User: How does a nanobody grip a largely helical surface where acidic side chains lie beside hydrophobic ones? The target is a DMP19 family protein.

Target sequence: MADLIDTTVDKLIRRGFDPMRSPFAHKVAVMLVTAQGIIDNGGFEYLFGNPFHQETRLEDFIAVYEAVGAAKSAEAFQVALTRWREGLSDFESLDAVLWANSEANYKKLDEYIVNHESEYV

Starting nanobody: QVQLAESGGGLVQPGGSLRLSCSASGGTILLDYMGWYRQAPGKQRELVASINEILGGITNYADSVKGRFTISRDNVEKRVYLEMNNLKPEDTAVYYCNAKRRRVSYWGQGTQVTVSS

The predicted pose of the binder on its target:
Amino acid sequence: MADLIDTTVDKLIRRGFDPMRSPFAHKVAVMLVTAQGIIDNGGFEYLFGNPFHQETRLEDFIAVYEAVGAAKSAEAFQVALTRWREGLSDFESLDAVLWANSEANYKKLDEYIVNHESEYV
Amino acid sequence: QVQLAESGGGLVQPGGSLRLSCSASGGTILLDYMGWYRQAPGKQRELVASINEILGGITNYADSVKGRFTISRDNVEKRVYLEMNNLKPEDTAVYYCNAKRRRVSYWGQGTQVTVSS
């Protein structure tokens, strides 16, 4: 049985999702899944070390976590972004926040998509 | 239930090339990453290469294969390729397709790559 997050994100990607130009609700679905997946597999170091972020607005990643109500994850992301911009690379405690909240963040995203269904038609 | 099927392994001489393929099936599954791990006899399984399935172009390579191996994906199907060039005897291993979703890993049965004169 297909997951709502899975079907929604797959649809948006197939329609040509653009991290700079797509509607905010589409960013919430696609960018949250992208960031959570990257951080779950390699932490903030992996995210900031990958050149793809140059084609995004990094603050949008924070905004999408805020939008779903993932306040702790959004805060950790903001601290990590600030550290990275200052040339620091100590992310361990911030990674742990995202790891501990990964399942909850996906659940919050599911709820967001349900509550904004018309944005994903 | 994600199922992974690998192909493309074999015996090749040093300096040769091989192309591995892996497909994922199980409906309309969204995957975070697909990629390849390898395991030589008596050694631990190690990452070879992976690619993000959401926003494409986000790749990760083991240092030992950078510049020689290239991971790519199909734009339509859940399928990834590993182009292996300039193969060396130390690349000899069972290569396992791997897919990940929300911290869950799925594994193929593996395909043998042997680099020998």

Advisor: It has to cover the nonpolar patches without burying charges unpaired. The structures and binding changes here are a computational model's predictions, not observations. Numbering runs sequentially along each chain, not by an antibody scheme.

Initially, the binder's CDR3 arginines R101, R102 and R103 form salt bridges among target D3, D6 and D40. In CDR2, I54, L55 and I58 cover a patch that includes target F17, V30, V33 and F52, while CDR1 lies against the helices.

User: What happens with I58V and R101E together?

Advisor: This candidate is predicted to bind more weakly than the start. Binder I58 rested against target N50 and F52, and R101 paired with target D6. No reliable pose emerges for the mutant. Glutamate could repel D6, and valine shortens a hydrophobic contact, but their effects cannot be separated.

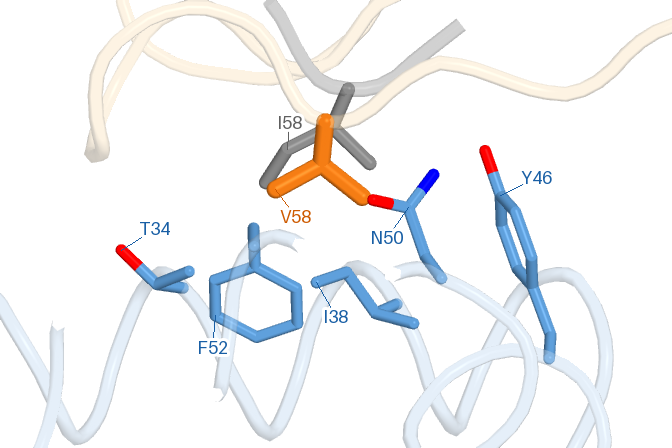
I58V near target N50 and F52, with the old side chain gray, the new one orange and target residues blue. In every panel, a dashed line is a polar contact in that particular model; the text counts only contacts that most of the models share.

User: What about L30F in CDR1?

Advisor: It is predicted to bind more weakly, so the start remains the running best. Leucine lay against target D6 and V9. The mutant's placement is uncertain, but a rigid aromatic ring may be too bulky against that helix.

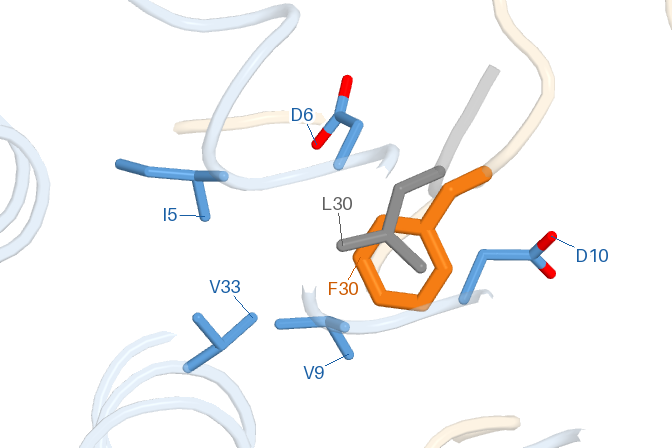
L30F beside target D6, V9 and D10.

User: And I58L with R101I?

Advisor: Again the candidate is predicted to bind more weakly, and it has no dependable pose. Leucine alters the branching beside target N50 and F52, while isoleucine cannot replace arginine's salt bridge to target D6. Either could matter.

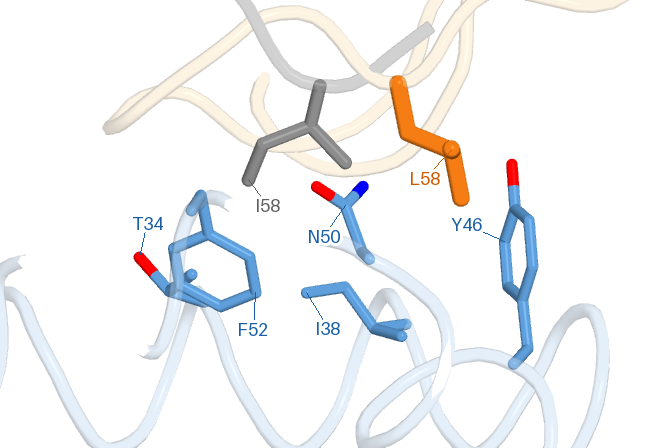
I58L near target Y46, N50 and F52.

User: What does T28I do in CDR1?

Advisor: This one is predicted to bind more tightly and becomes the running best. Threonine only grazed target A2 and D6, and isoleucine makes no consistent target contact, so local contacts do not explain the gain. Elsewhere, binder I58 picks up target I38, which may reflect a shift in how the nanobody sits.

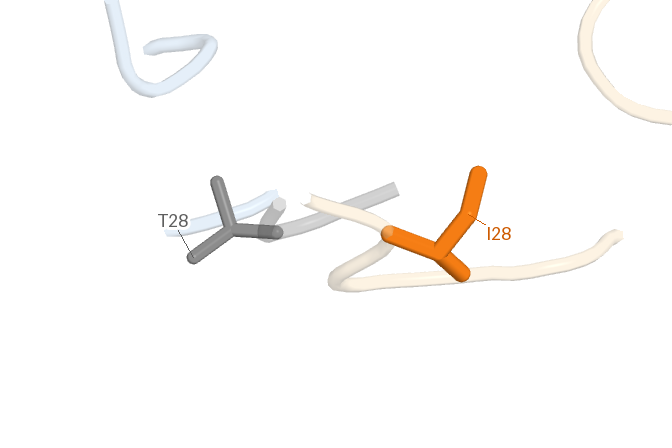
T28I, with the old binder laid onto the new pose and no target residue close enough to draw.

User: With T28I carried forward, how does R102Y fare?

Advisor: It is predicted to bind much more weakly. Binder R102 formed salt bridges with target D3 and D6 while leaning on target Y106. The mutant cannot be placed reliably. Tyrosine offers a ring but no positive charge, so losing those bridges is a likely cause.

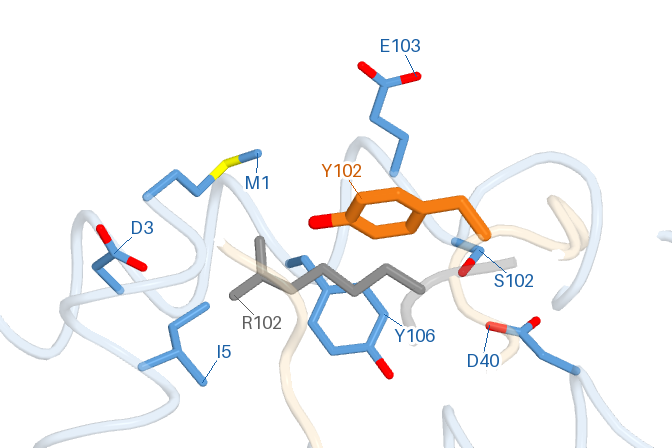
R102Y near target D3, I5 and Y106.

User: What if the mutation is I58D?

Advisor: The candidate is predicted to bind more weakly than the running best. Isoleucine touched target I38, Y46, N50 and F52, whereas aspartate keeps only N50, to which it hydrogen bonds. That bond apparently does not repay the lost hydrophobic contact and the cost of stripping water from a carboxylate.

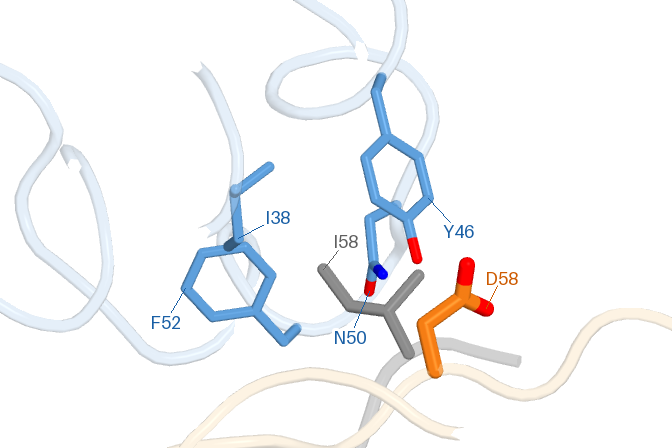
I58D among target I38, Y46, N50 and F52.

User: How about S50V in CDR2 together with R101L?

Advisor: Together they give a candidate predicted to bind far more weakly, with no trustworthy pose. Binder S50 only brushed target Y46, while R101 paired with target D6. Losing the charge is a plausible cause, although the bulkier, nonpolar valine may also disturb CDR2.

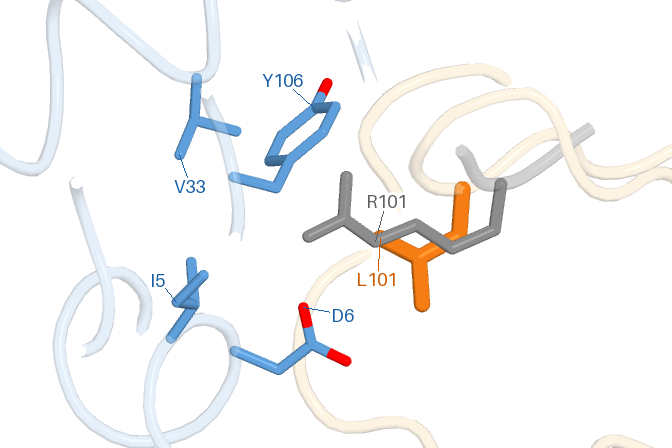
R101L near target I5, D6 and Y106.

User: What does I29H do?

Advisor: It is predicted to bind more weakly. In the running best, this CDR1 isoleucine lies along target A2, D6, T7 and D10. Histidine retains only T7 and D10, suggesting that its flat, polar ring follows the start of that helix less well.

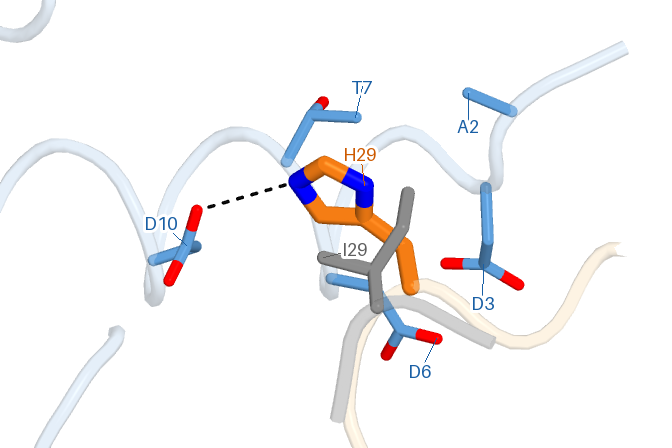
I29H beside target A2, D6, T7 and D10.

User: And L55I in CDR2?

Advisor: Predicted binding is essentially unchanged, and the running best keeps leucine. Both side chains touch target F17 and T34, and isoleucine also reaches target F52. This hydrophobic patch seems to accept either shape, and the added contact brings no clear benefit.

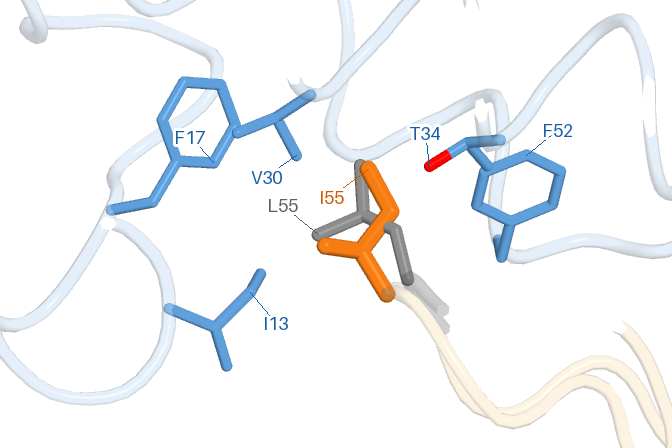
L55I among target F17, T34 and F52.

User: What comes of combining Y33N and R101V?

Advisor: That candidate is predicted to bind much more weakly. In CDR1, Y33 rested on target N41, and in CDR3, R101 paired with target D6. The new contacts are uncertain. Both side chains shrink and a positive charge disappears, so lost packing and lost attraction may each contribute.

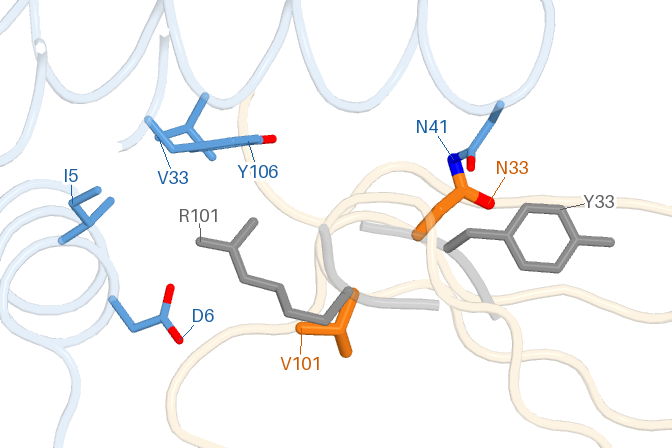
Y33N and R101V with target D6, N41 and Y106.

User: And I54L with L55K?

Advisor: This combination is predicted to bind far more weakly and yields no convincing pose. Binder I54 covered target V33 and T34, while L55 covered target F17 and T34. Lysine would bring a charge onto a largely nonpolar patch, which is probably costly, though I54L may share the blame.

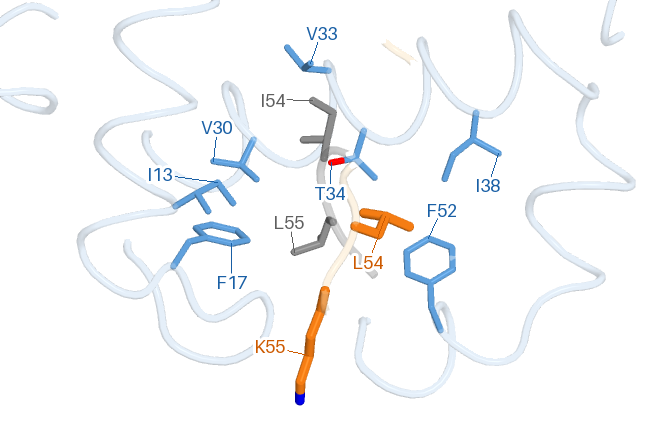
I54L and L55K, laid onto the earlier design's pose, near target F17, V33 and T34.

User: What happens when L30F is paired with N52L?

Advisor: The candidate is predicted to bind more weakly. Binder F30 keeps target D6 but trades target V9 and D10 for V33. In CDR2, N52 only skimmed target I38 and Y46, whereas leucine settles against target G37 and I38. Meanwhile, binder I29 loses target T7 and D10, and binder D32 loses target G37. The ring may displace CDR1, which would fit the result for L30F alone.

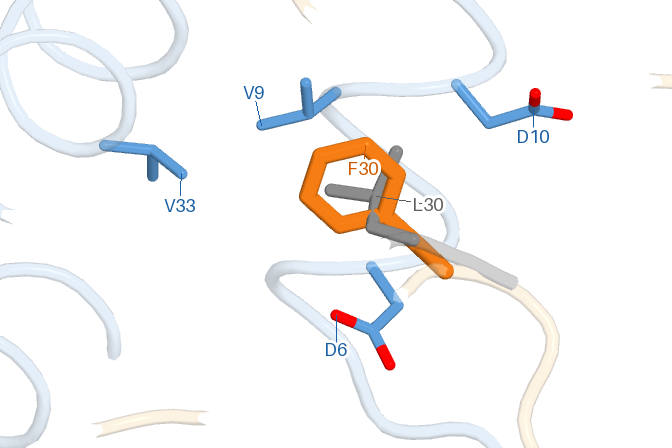
L30F with target D6, V9, D10 and V33.

User: How does R102F compare with the running best?

Advisor: It is predicted to bind much more weakly, and its pose is unresolved. Phenylalanine could in principle lean on target Y106 as arginine did, but it cannot pair with target D3 and D6. As with tyrosine, aromatic surface seems a poor substitute for charge.

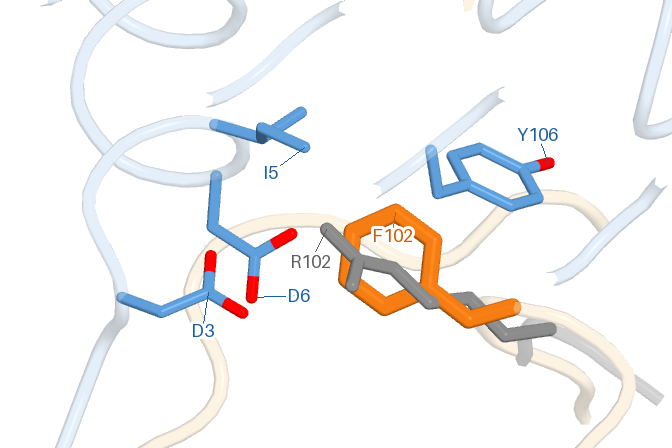
R102F near target D3, D6 and Y106.

User: What about I58F?

Advisor: It is predicted to bind about as tightly, so isoleucine stays. The ring keeps target Y46 and N50 and adds P51, but gives up target I38 and F52. Binder I54 also loses target T34. The position appears to tolerate a larger hydrophobic group better than aspartate's charge.

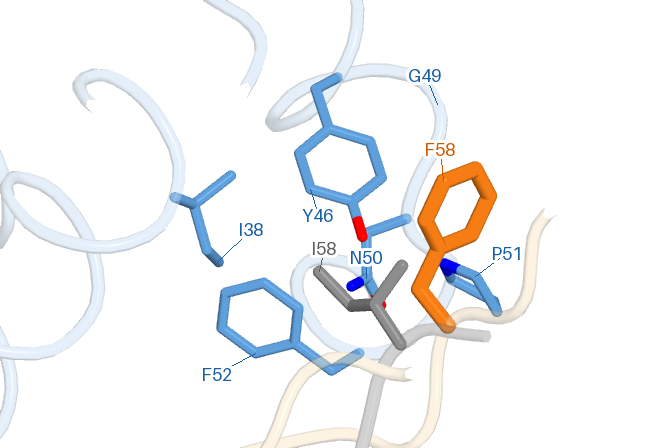
I58F beside target Y46, N50 and P51.

User: What do Y33M and N52Q do together?

Advisor: The candidate is predicted to bind more tightly, and both mutations join T28I in the running best. Methionine keeps tyrosine's contact with target N41. Glutamine, longer than asparagine, rests on target I38 where there was only a glancing touch, although binder I54 loses target T34. Extra reach or a more flexible fit may help, but neither mutation can be credited alone.

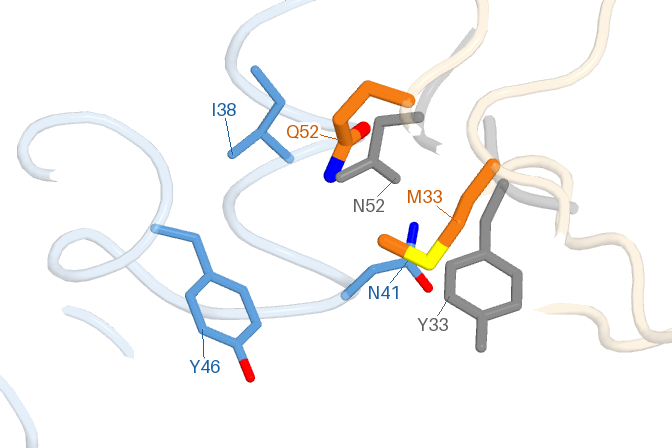
Y33M and N52Q with target I38, N41 and Y46.

User: From there, what does L30V do?

Advisor: It is predicted to bind more tightly and is carried forward. Leucine touched target D6 and V9. Valine keeps both and adds target D10, along with a backbone hydrogen bond to D6. Binder I28 now meets target T7 and D10, and binder I54 regains target T34, while binder I29 lets go of target D6 and T7. The smaller side chain probably lets CDR1 resettle against the helix.

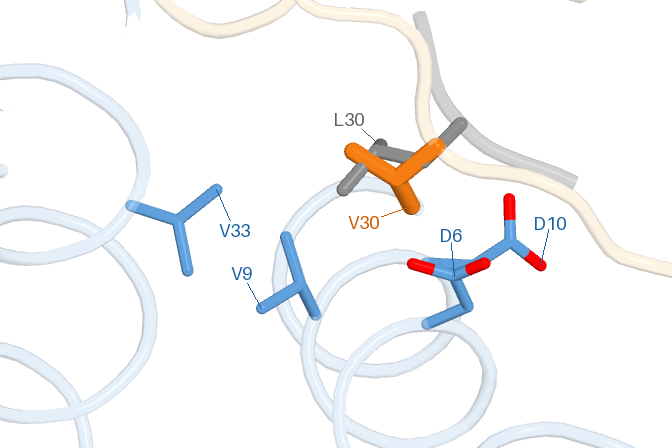
L30V beside target D6, V9 and D10.

User: And R102N?

Advisor: This mutant is predicted to bind far more weakly, with no credible pose. Arginine bridged to target D3 and D6 and lay against target I5 and Y106. Asparagine is polar but short and neutral. Taken with tyrosine and phenylalanine, it suggests that the site needs a positive charge with reach.

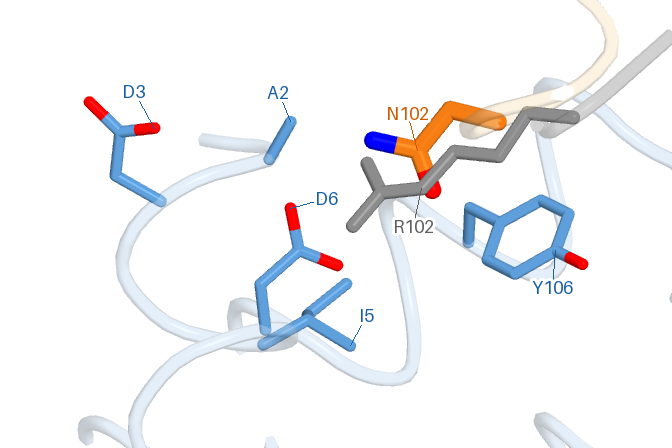
R102N near target D3, I5, D6 and Y106.

User: What about M33Y with L55F?

Advisor: The candidate is predicted to bind much more weakly. Binder M33 lay on target N41 and Y46, whereas the restored tyrosine hardly reaches N41. Binder F55 keeps leucine's contacts with target F17, V30, T34 and F52 and adds P19 and T56, while binder I54 gains target I38 and F52. However, binder I28 leaves target T7 and D10, and binder V30 loses its backbone hydrogen bond to target D6. The broader CDR2 contact may come at CDR1's expense.

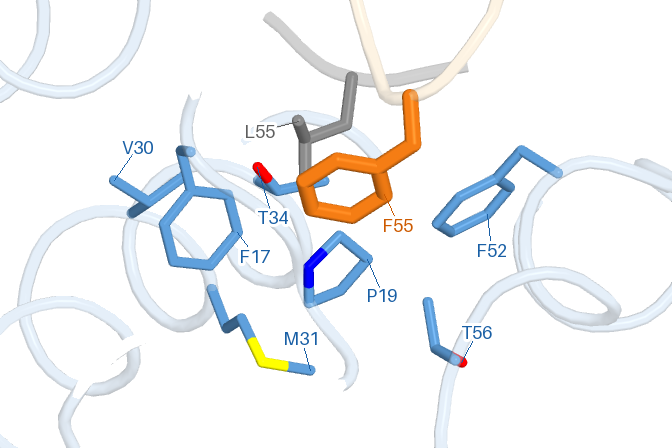
L55F among target F17, P19, F52 and T56.

User: And Q52H with L55F?

Advisor: It is predicted to bind more weakly than the running best. Histidine touches target I38, as glutamine did. Phenylalanine again reaches target P19 and T56, but here loses target V30. The ring may fit the patch less well than leucine, though L55F never appears alone, so the cause stays open.

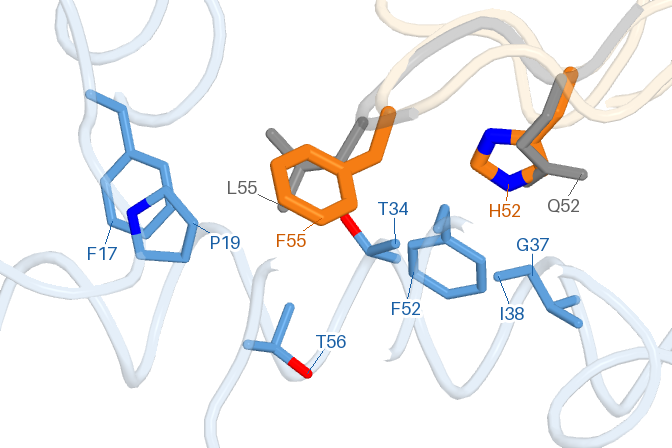
L55F and Q52H with target F17, P19, I38 and T56.

User: Which design is best overall?

Advisor: The one carrying T28I, L30V, Y33M and N52Q. It is predicted to bind much more tightly than the start, and its interface is modelled with confidence.

Final nanobody: QVQLAESGGGLVQPGGSLRLSCSASGGIIVLDMMGWYRQAPGKQRELVASIQEILGGITNYADSVKGRFTISRDNVEKRVYLEMNNLKPEDTAVYYCNAKRRRVSYWGQGTQVTVSS

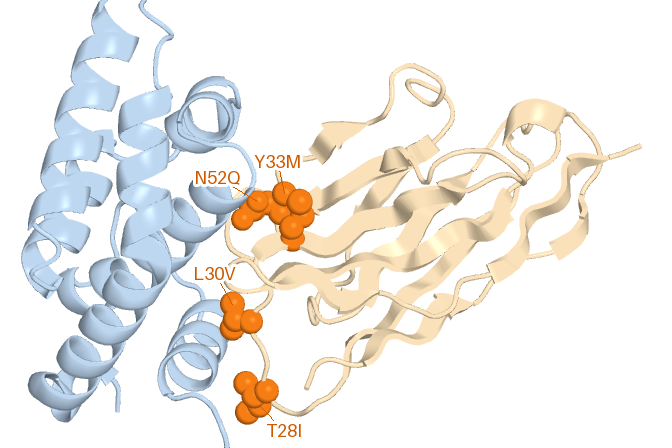
The whole final complex, with the target pale blue, the binder pale orange and side chains that differ from the start as orange spheres.

User: So what does this target want from a binder?

Advisor: The predictions favor long, positive CDR3 side chains, with R101 and R102 facing target D3 and D6, and R103 against target D40 and W99. The case is clearest for R102, since R101 changes only alongside other mutations and R103 is never varied.

In CDR2, they favor aliphatic side chains at 54, 55 and 58 over the patch around target F17, T34 and F52, with isoleucine tolerated at 55 and phenylalanine at 58. Binder M33 and Q52 are favored as a pair against target I38, N41 and Y46. In CDR1, the preference is for isoleucines at 28 and 29 and a compact valine at 30, whose backbone bonds to target D6.

They argue against neutral replacements for R102, aspartate at 58, histidine at 29 and phenylalanine at 30. Less certainly, they also disfavor removing R101 or putting lysine or phenylalanine at 55.